A binder for this site on the PadR family transcriptional regulator from Candidatus Bathyarchaeota archaeon must deal with mixed charges. Glutamates and arginines lie close together across helices, strands and loops, so a side chain that attracts one neighbor can repel the next.

The target sequence is: MKPELKPTVQERSLKAFLDLAILCALTDHPMTGYEINRLFLKKHRIFIGPSTIYSKLTSMERKGWIECIRNKAGRVYGLTEKGRKIAAKMADITREIQGFIRIMLKCRD

The starting antibody Fv is: VH: EVQLVESGGGLVQPGGSLRLSCAASGFTFDDYYYHWVRQAPGKGLEWVGLIRTDTGQTIYDPKFQDRATISADNSKNTAYLQMNSLRAEDTAVYYCARGDATLMLYWGQGTLVTVSS VL: DIQMTQSPSSLSASVGDRVTITCRASRDIYNRLNWYQQKPGKAPKVLIYYANRLEEGVPSRFSGSGSGTDYTLTISSLQPEDFATYYCLQNDYSPQTFGQGTKVEIK

A model of the two together, with the target as the first chain:
Amino acid sequence: MKPELKPTVQERSLKAFLDLAILCALTDHPMTGYEINRLFLKKHRIFIGPSTIYSKLTSMERKGWIECIRNKAGRVYGLTEKGRKIAAKMADITREIQGFIRIMLKCRD
Amino acid sequence: EVQLVESGGGLVQPGGSLRLSCAASGFTFDDYYYHWVRQAPGKGLEWVGLIRTDTGQTIYDPKFQDRATISADNSKNTAYLQMNSLRAEDTAVYYCARGDATLMLYWGQGTLVTVSS
Amino acid sequence: DIQMTQSPSSLSASVGDRVTITCRASRDIYNRLNWYQQKPGKAPKVLIYYANRLEEGVPSRFSGSGSGTDYTLTISSLQPEDFATYYCLQNDYSPQTFGQGTKVEIK
């Protein structure tokens, strides 16, 4: 992959699978939305806007994948039991995503 | 199946201490939150605090924080509530509950603590 | 601390009646509210979590609604086994706090 396409693909991919990336980030410990964004910047060199992060966190909470506890440190998000079960299947989910992407982006030989 | 059994209640004098146990069976003890909730006779429910057993992280209602300690022993599948400096108003049935931090799904039957001279 | 005020404190109703119990938080709790049922001599049991989600195994006659500071538990057709005290619980801000309870008596 040429260097000028790589940053675009990585950013688009992180945004497309942001809910799954957030699940993975939360497997180690609970985090604030700010901490999640800092993790993506550190690990992937990709900045996700705060409104995008919090919108995704809200939708994930509505799905029951994560829960929020508020204290003096702010809004701290962690996995629910449902979220942990989804995260445990991430290898299978990744394989399904890779398989579909290969089909969807297959150009004629 | 999930079962929680509290024990360690009984009669205690004012100023005394007590350690309550919550023995868990029928599931993996780790990866869950355990809450302590109490109910004075004829009164409503009162949240005391919680522990996340895989990390040991605890959260308390501040009114108990200087005299309550919540802990867990993962090898025994047991959560604990240590209460010190007991007073008459601490007389209650003490429940443990398991779930997520925001969902108390499985409850024990409770253990009665009576603080009286 | 977030104060939770339930109303009514108690009510009597007939089998088949629609029963409504309300809970008001002292500030916004963003749907982070559960409803618990407690029968005499027994531990509480969760009915509804995250304001409007029915826990598995709970009869569909129970439903939750509301947002912001005002939340409602509805029993669409009261049954004899619904005699109990009902509590709301907010879990948006620590410490988690219960409402004072609503006792439902069957006529």

HC and LC denote the antibody's heavy and light chains, each numbered sequentially. All structures and outcomes here are computed predictions, untested by experiment. Each design is compared with the parent, the best design so far.

The first change is HC Asp100Glu in CDR-H3. The aspartate forms a salt bridge with target Arg84, hydrogen-bonds to the Glu81 backbone, and rests against Thr80 and the like-charged Glu67. Predicted affinity is much lower, and no reliable binding mode emerges. Since the charge is unchanged, the extra methylene probably misplaces the carboxylate.

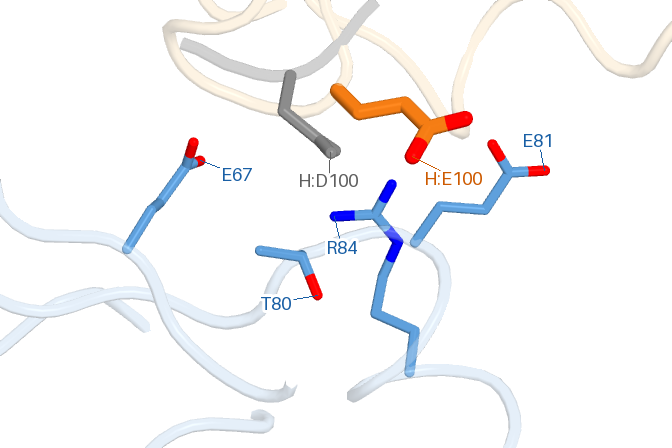
HC Asp100Glu on the parent's pose, with the old side chain gray, the new one orange, and target Glu67, Thr80, Glu81 and Arg84 blue. Throughout, dashed lines are the polar contacts of just the one model drawn; the text counts only contacts that most of the models share.

HC Thr102Tyr alters a CDR-H3 residue that hydrogen-bonds to target Glu67 through both backbone and side chain. The calculation strongly disfavors it and cannot place the antibody with confidence. Tyrosine keeps a hydroxyl, but its ring likely holds that group too far out.

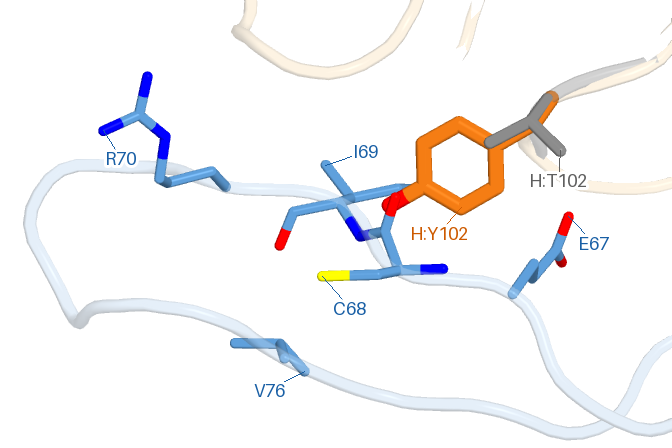
HC Thr102Tyr on the parent's pose, near target Glu67 and Ile69.

LC Arg53His/Asp92Gly/Tyr93Glu spans two loops. In CDR-L2, Arg53 hydrogen-bonds to the backbone of target Glu61 and Arg62. In CDR-L3, Asp92 holds target Arg70 by a backbone hydrogen bond and a salt bridge, while Tyr93 lies against Arg70 and Asn71. The design ranks far lower. Its pose is uncertain, and no single change can be blamed.

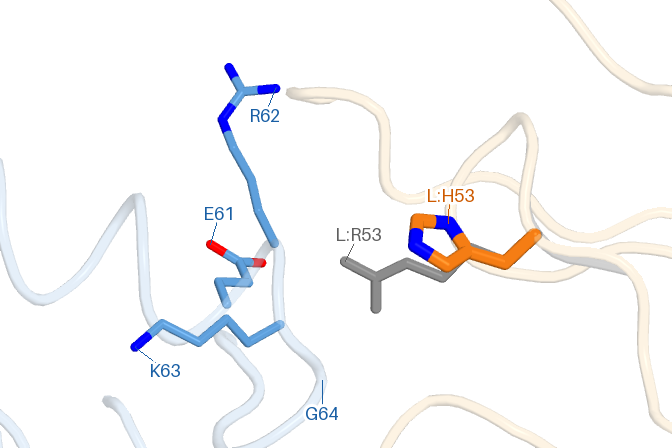
LC Arg53His on the parent's pose, near target Glu61 and Arg62.

HC Tyr32His/Asp100Gly with LC Asp92Thr replaces the aspartates paired with target Arg84 and Arg70, plus a CDR-H1 tyrosine that grazes Arg84. This is computed to be highly unfavorable, with no dependable pose. Losing two salt bridges is a plausible cause.

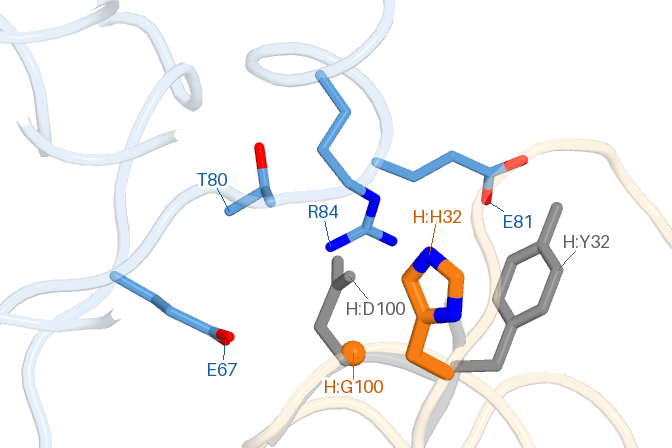
HC Tyr32His/Asp100Gly on the parent's pose, near target Glu81 and Arg84.

HC Tyr32Leu changes only that tyrosine at the edge of target Arg84. Predicted affinity is far lower, and the complex is poorly defined. So faint a contact does not explain the loss, though the ring may help support the antibody's loops.

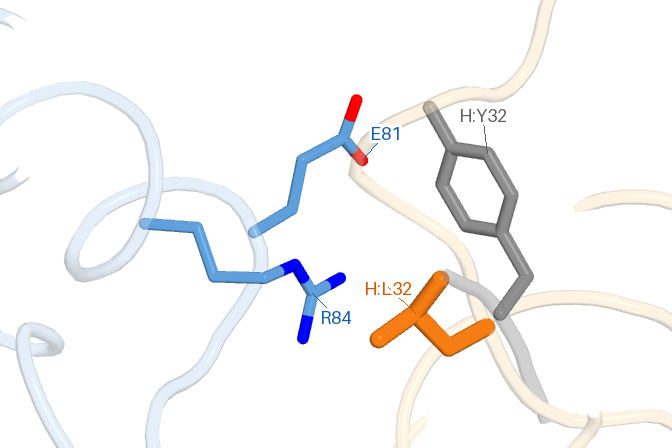
HC Tyr32Leu on the parent's pose, near target Glu81 and Arg84.

HC Arg52Ser/Asp100His/Ala101Asn replaces the Arg84-bound aspartate, a CDR-H2 arginine touching target Pro30, and a CDR-H3 alanine that touches target Ile69 and bonds to Glu67 through its backbone. The combination is predicted to be severely deleterious. No credible pose remains, and the three effects cannot be separated.

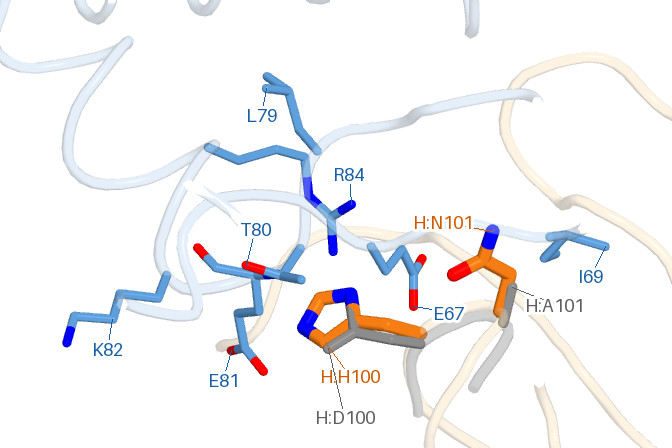
HC Asp100His/Ala101Asn on the parent's pose, near target Glu67, Ile69 and Arg84.

HC Thr55Tyr changes a CDR-H2 residue with no consistent target contact. Predicted affinity is higher, and this design becomes the parent. The tyrosine lies against target His29 and Pro30, suggesting that its ring spans a gap that threonine cannot. Both target residues offer rings for an aromatic face to cover, which apparently outweighs HC Arg52 now sitting near the like-charged target Arg84.

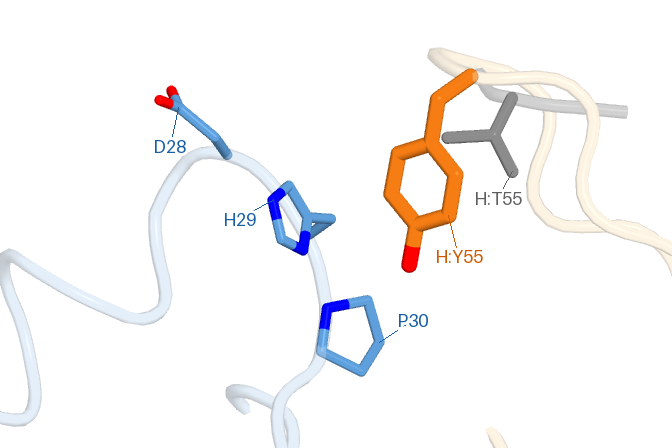
HC Thr55Tyr beside target Asp28, His29 and Pro30.

Next comes HC Arg98Tyr/Asp100Ile with LC Tyr93Arg. In the parent, HC Arg98 and Asp100 form salt bridges with target Glu81 and Arg84, and LC Tyr93 touches Arg70 and Asn71. The design ranks lower and docks differently. HC Tyr98 has no lasting contact, HC Ile100 meets target Cys68, Arg70 and Asn71, and LC Arg93 pairs with Glu81 near Arg84. Redistributing the charges may encourage this poorer orientation.

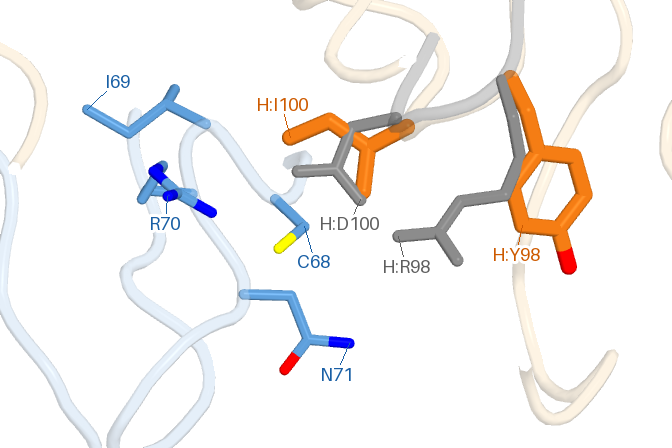
HC Arg98Tyr/Asp100Ile near target Cys68, Arg70 and Asn71, with the parent overlaid on the new pose.

HC Tyr32Ile/Arg98Phe with LC Asp92Asn replaces two partners of target Glu81, to which Tyr32 hydrogen-bonds in this parent, and the aspartate paired with Arg70. It is heavily disfavored by the calculation, leaving no trustworthy pose. The likely cost is the combined loss of these polar links.

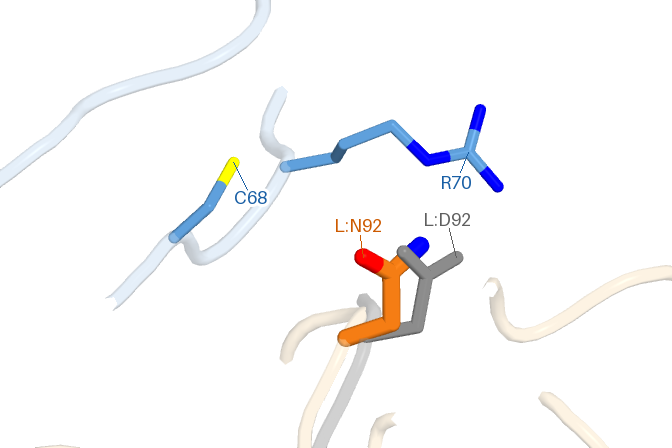
LC Asp92Asn on the parent's pose, near target Cys68 and Arg70.

HC Asp100Glu returns on the parent carrying HC Tyr55, where the aspartate still engages target Arg84 and the Glu81 backbone. Predicted affinity is again much lower, with no settled binding mode. The added CDR-H2 contact does not appear to compensate for the longer acid.

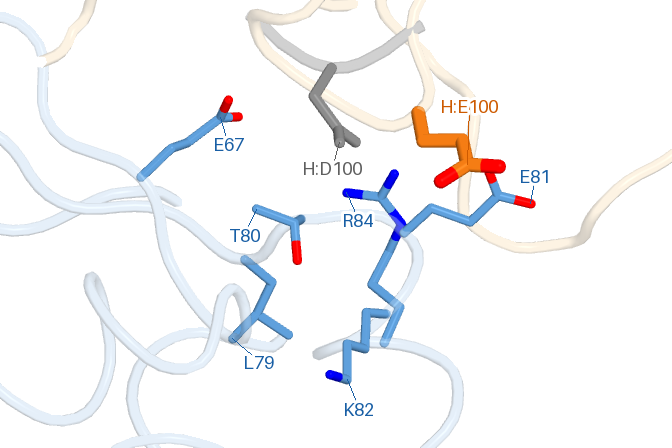
HC Asp100Glu on the parent's pose, near target Thr80, Glu81 and Arg84.

HC Tyr55Glu with LC Asn91Asp/Ser94Met replaces the ring on target His29 and Pro30, along with two CDR-L3 residues that brush the stretch from Cys68 to Arg70. The design ranks far lower and cannot be placed reliably. Losing the ring and adding an acid near target Asp28 may contribute, as may either LC change.

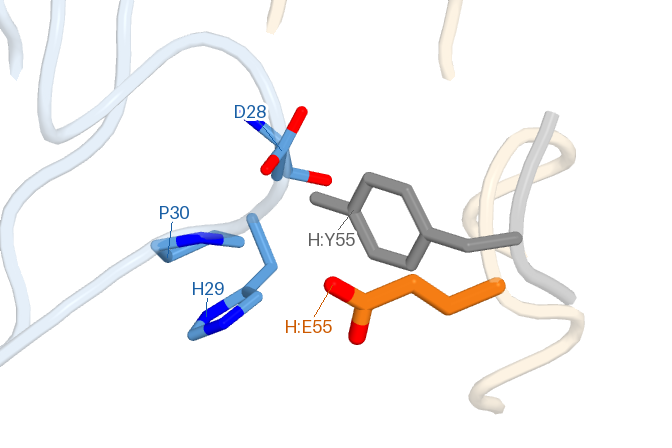
HC Tyr55Glu on the parent's pose, near target Asp28, His29 and Pro30.

LC Asn91Thr alters a residue in glancing contact with target Cys68 and Ile69. It is predicted to be beneficial and is carried forward. Threonine touches the same pair just as lightly, while HC Asp100 no longer presses against target Glu67. The contacts give no clear explanation, although a branched side chain might steady CDR-L3.

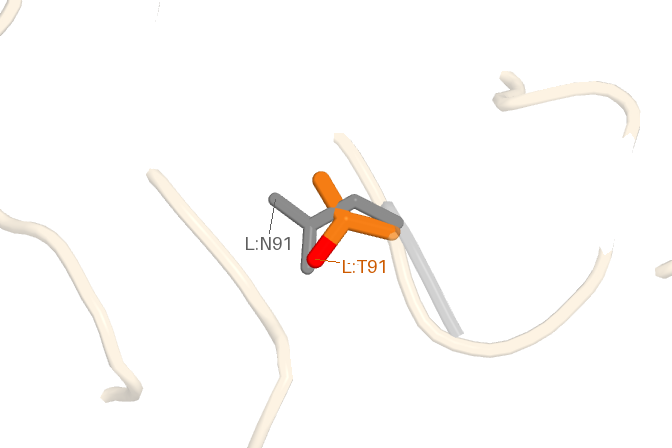
LC Asn91Thr, with no target residue near enough to draw.

In HC Gln57Ile with LC Asn31Tyr/Tyr93Glu, the outgoing glutamine skims target Pro30, the CDR-L1 asparagine has no regular contact, and the tyrosine touches Arg70 and Asn71. The calculation favors the set, and all three changes enter the parent. HC Ile57 settles against Pro30, and HC Tyr55 adds contact with Asp28. LC Glu93 lies along Arg70, while LC Tyr31 still has no regular partner. LC Asp92 switches its salt bridge from target Arg70 to Arg75, and LC Arg27 comes near the like-charged Arg70. Better nonpolar coverage of the proline and an extra acid near the arginines could both help, but neither is tested alone.

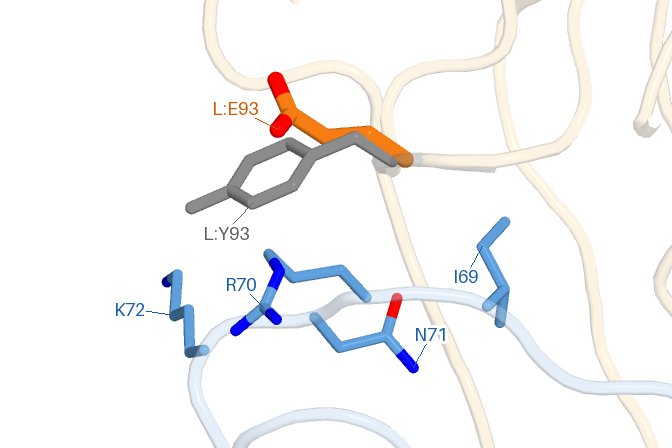
LC Tyr93Glu beside target Ile69, Arg70, Asn71 and Lys72.

HC Asp31Tyr replaces a CDR-H1 aspartate that lies against target Arg84 and forms a salt bridge with it. The result is computed to be unfavorable. Tyrosine offers Arg84 only a backbone hydrogen bond, and LC Glu93 loses its contact with target Arg70. Charge pairing seems to matter more here than aromatic surface.

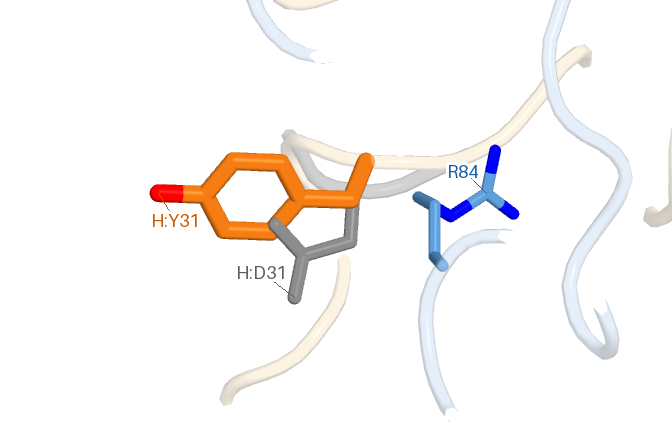
HC Asp31Tyr beside target Arg84.

HC Tyr32Phe with LC Arg53Gln/Ser94Thr changes residues that hydrogen-bond, respectively, to target Glu81, the Arg62 backbone and the Arg70 backbone. Predicted affinity is lower. HC Phe32 and LC Gln53 still touch their partners, but all three bonds disappear, and HC Tyr55 loses its hold on target Asp28, His29 and Pro30. These losses probably add up, however conservative the changes look.

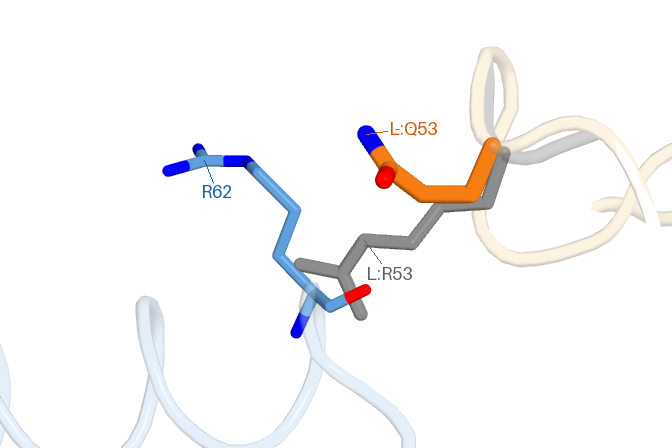
LC Arg53Gln beside target Arg62, with the parent overlaid on the new pose.

HC Ala101Asn, now on its own, changes the residue whose backbone bonds to target Glu67. It is predicted to be strongly deleterious, and no convincing pose is found. That bond likely draws the loop so close that little room remains for a larger side chain.

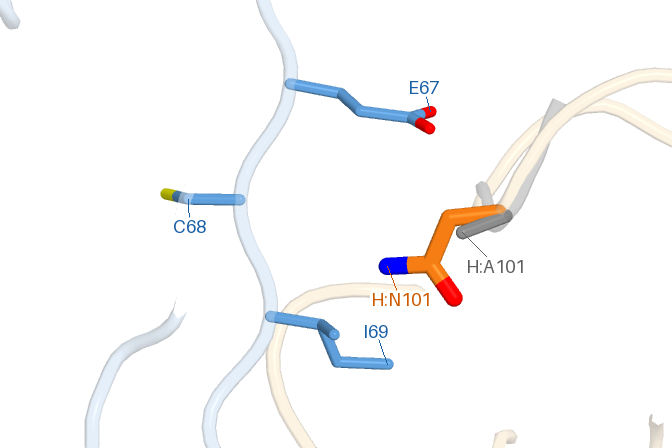
HC Ala101Asn on the parent's pose, near target Glu67, Cys68 and Ile69.

LC Thr91Asn restores the original residue where threonine lightly touches target Cys68 and Ile69. The design ranks lower, so threonine stays. Asparagine grazes only Cys68, and contacts fade between HC Tyr55 and Asp28, LC Glu93 and Arg70, and LC Gln96 and Ile69. Threonine is thus preferred in two backgrounds, perhaps through an indirect effect on how the antibody sits.

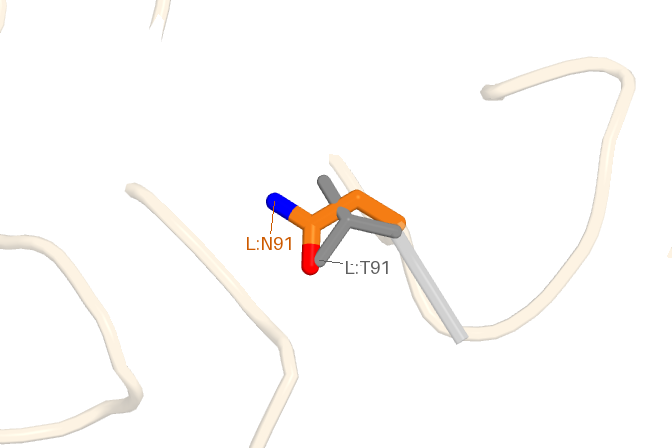
LC Thr91Asn, with no target residue near enough to draw.

The best design overall carries HC Thr55Tyr/Gln57Ile and LC Asn31Tyr/Asn91Thr/Tyr93Glu. It ranks far higher than the start, and its interface is predicted with confidence.

Its sequence is: VH: EVQLVESGGGLVQPGGSLRLSCAASGFTFDDYYYHWVRQAPGKGLEWVGLIRTDYGITIYDPKFQDRATISADNSKNTAYLQMNSLRAEDTAVYYCARGDATLMLYWGQGTLVTVSS VL: DIQMTQSPSSLSASVGDRVTITCRASRDIYYRLNWYQQKPGKAPKVLIYYANRLEEGVPSRFSGSGSGTDYTLTISSLQPEDFATYYCLQTDESPQTFGQGTKVEIK

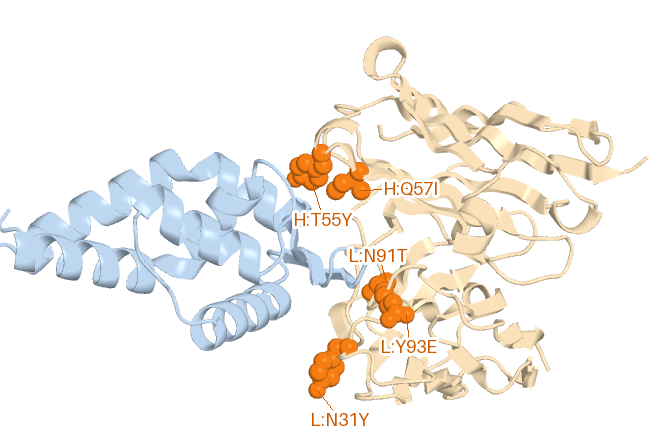
The whole final complex, with the target pale blue, the antibody pale orange, and side chains that differ from the start as orange spheres.

For this target, the predictions favor short side chains in CDR-H3: HC Asp100 at the target's Glu81 backbone, and HC Ala101 and Thr102 bonded to Glu67. Beside them, they favor an acid at HC 31 for Arg84 and tyrosine at HC 32 for Glu81. The clearest gains come from tyrosine at HC 55, over the target's Pro30 loop, and threonine at LC 91. Nonpolar HC Ile57 on Pro30, acidic LC Asp92 and Glu93 near Arg70 and Arg75, and LC Arg53 and Ser94 bonded to the target backbone are supported only by combined changes. The predictions argue against enlarging HC 100 to 102, even with the charge preserved, against removing the ring at HC 32, and against trading established polar links for bulk.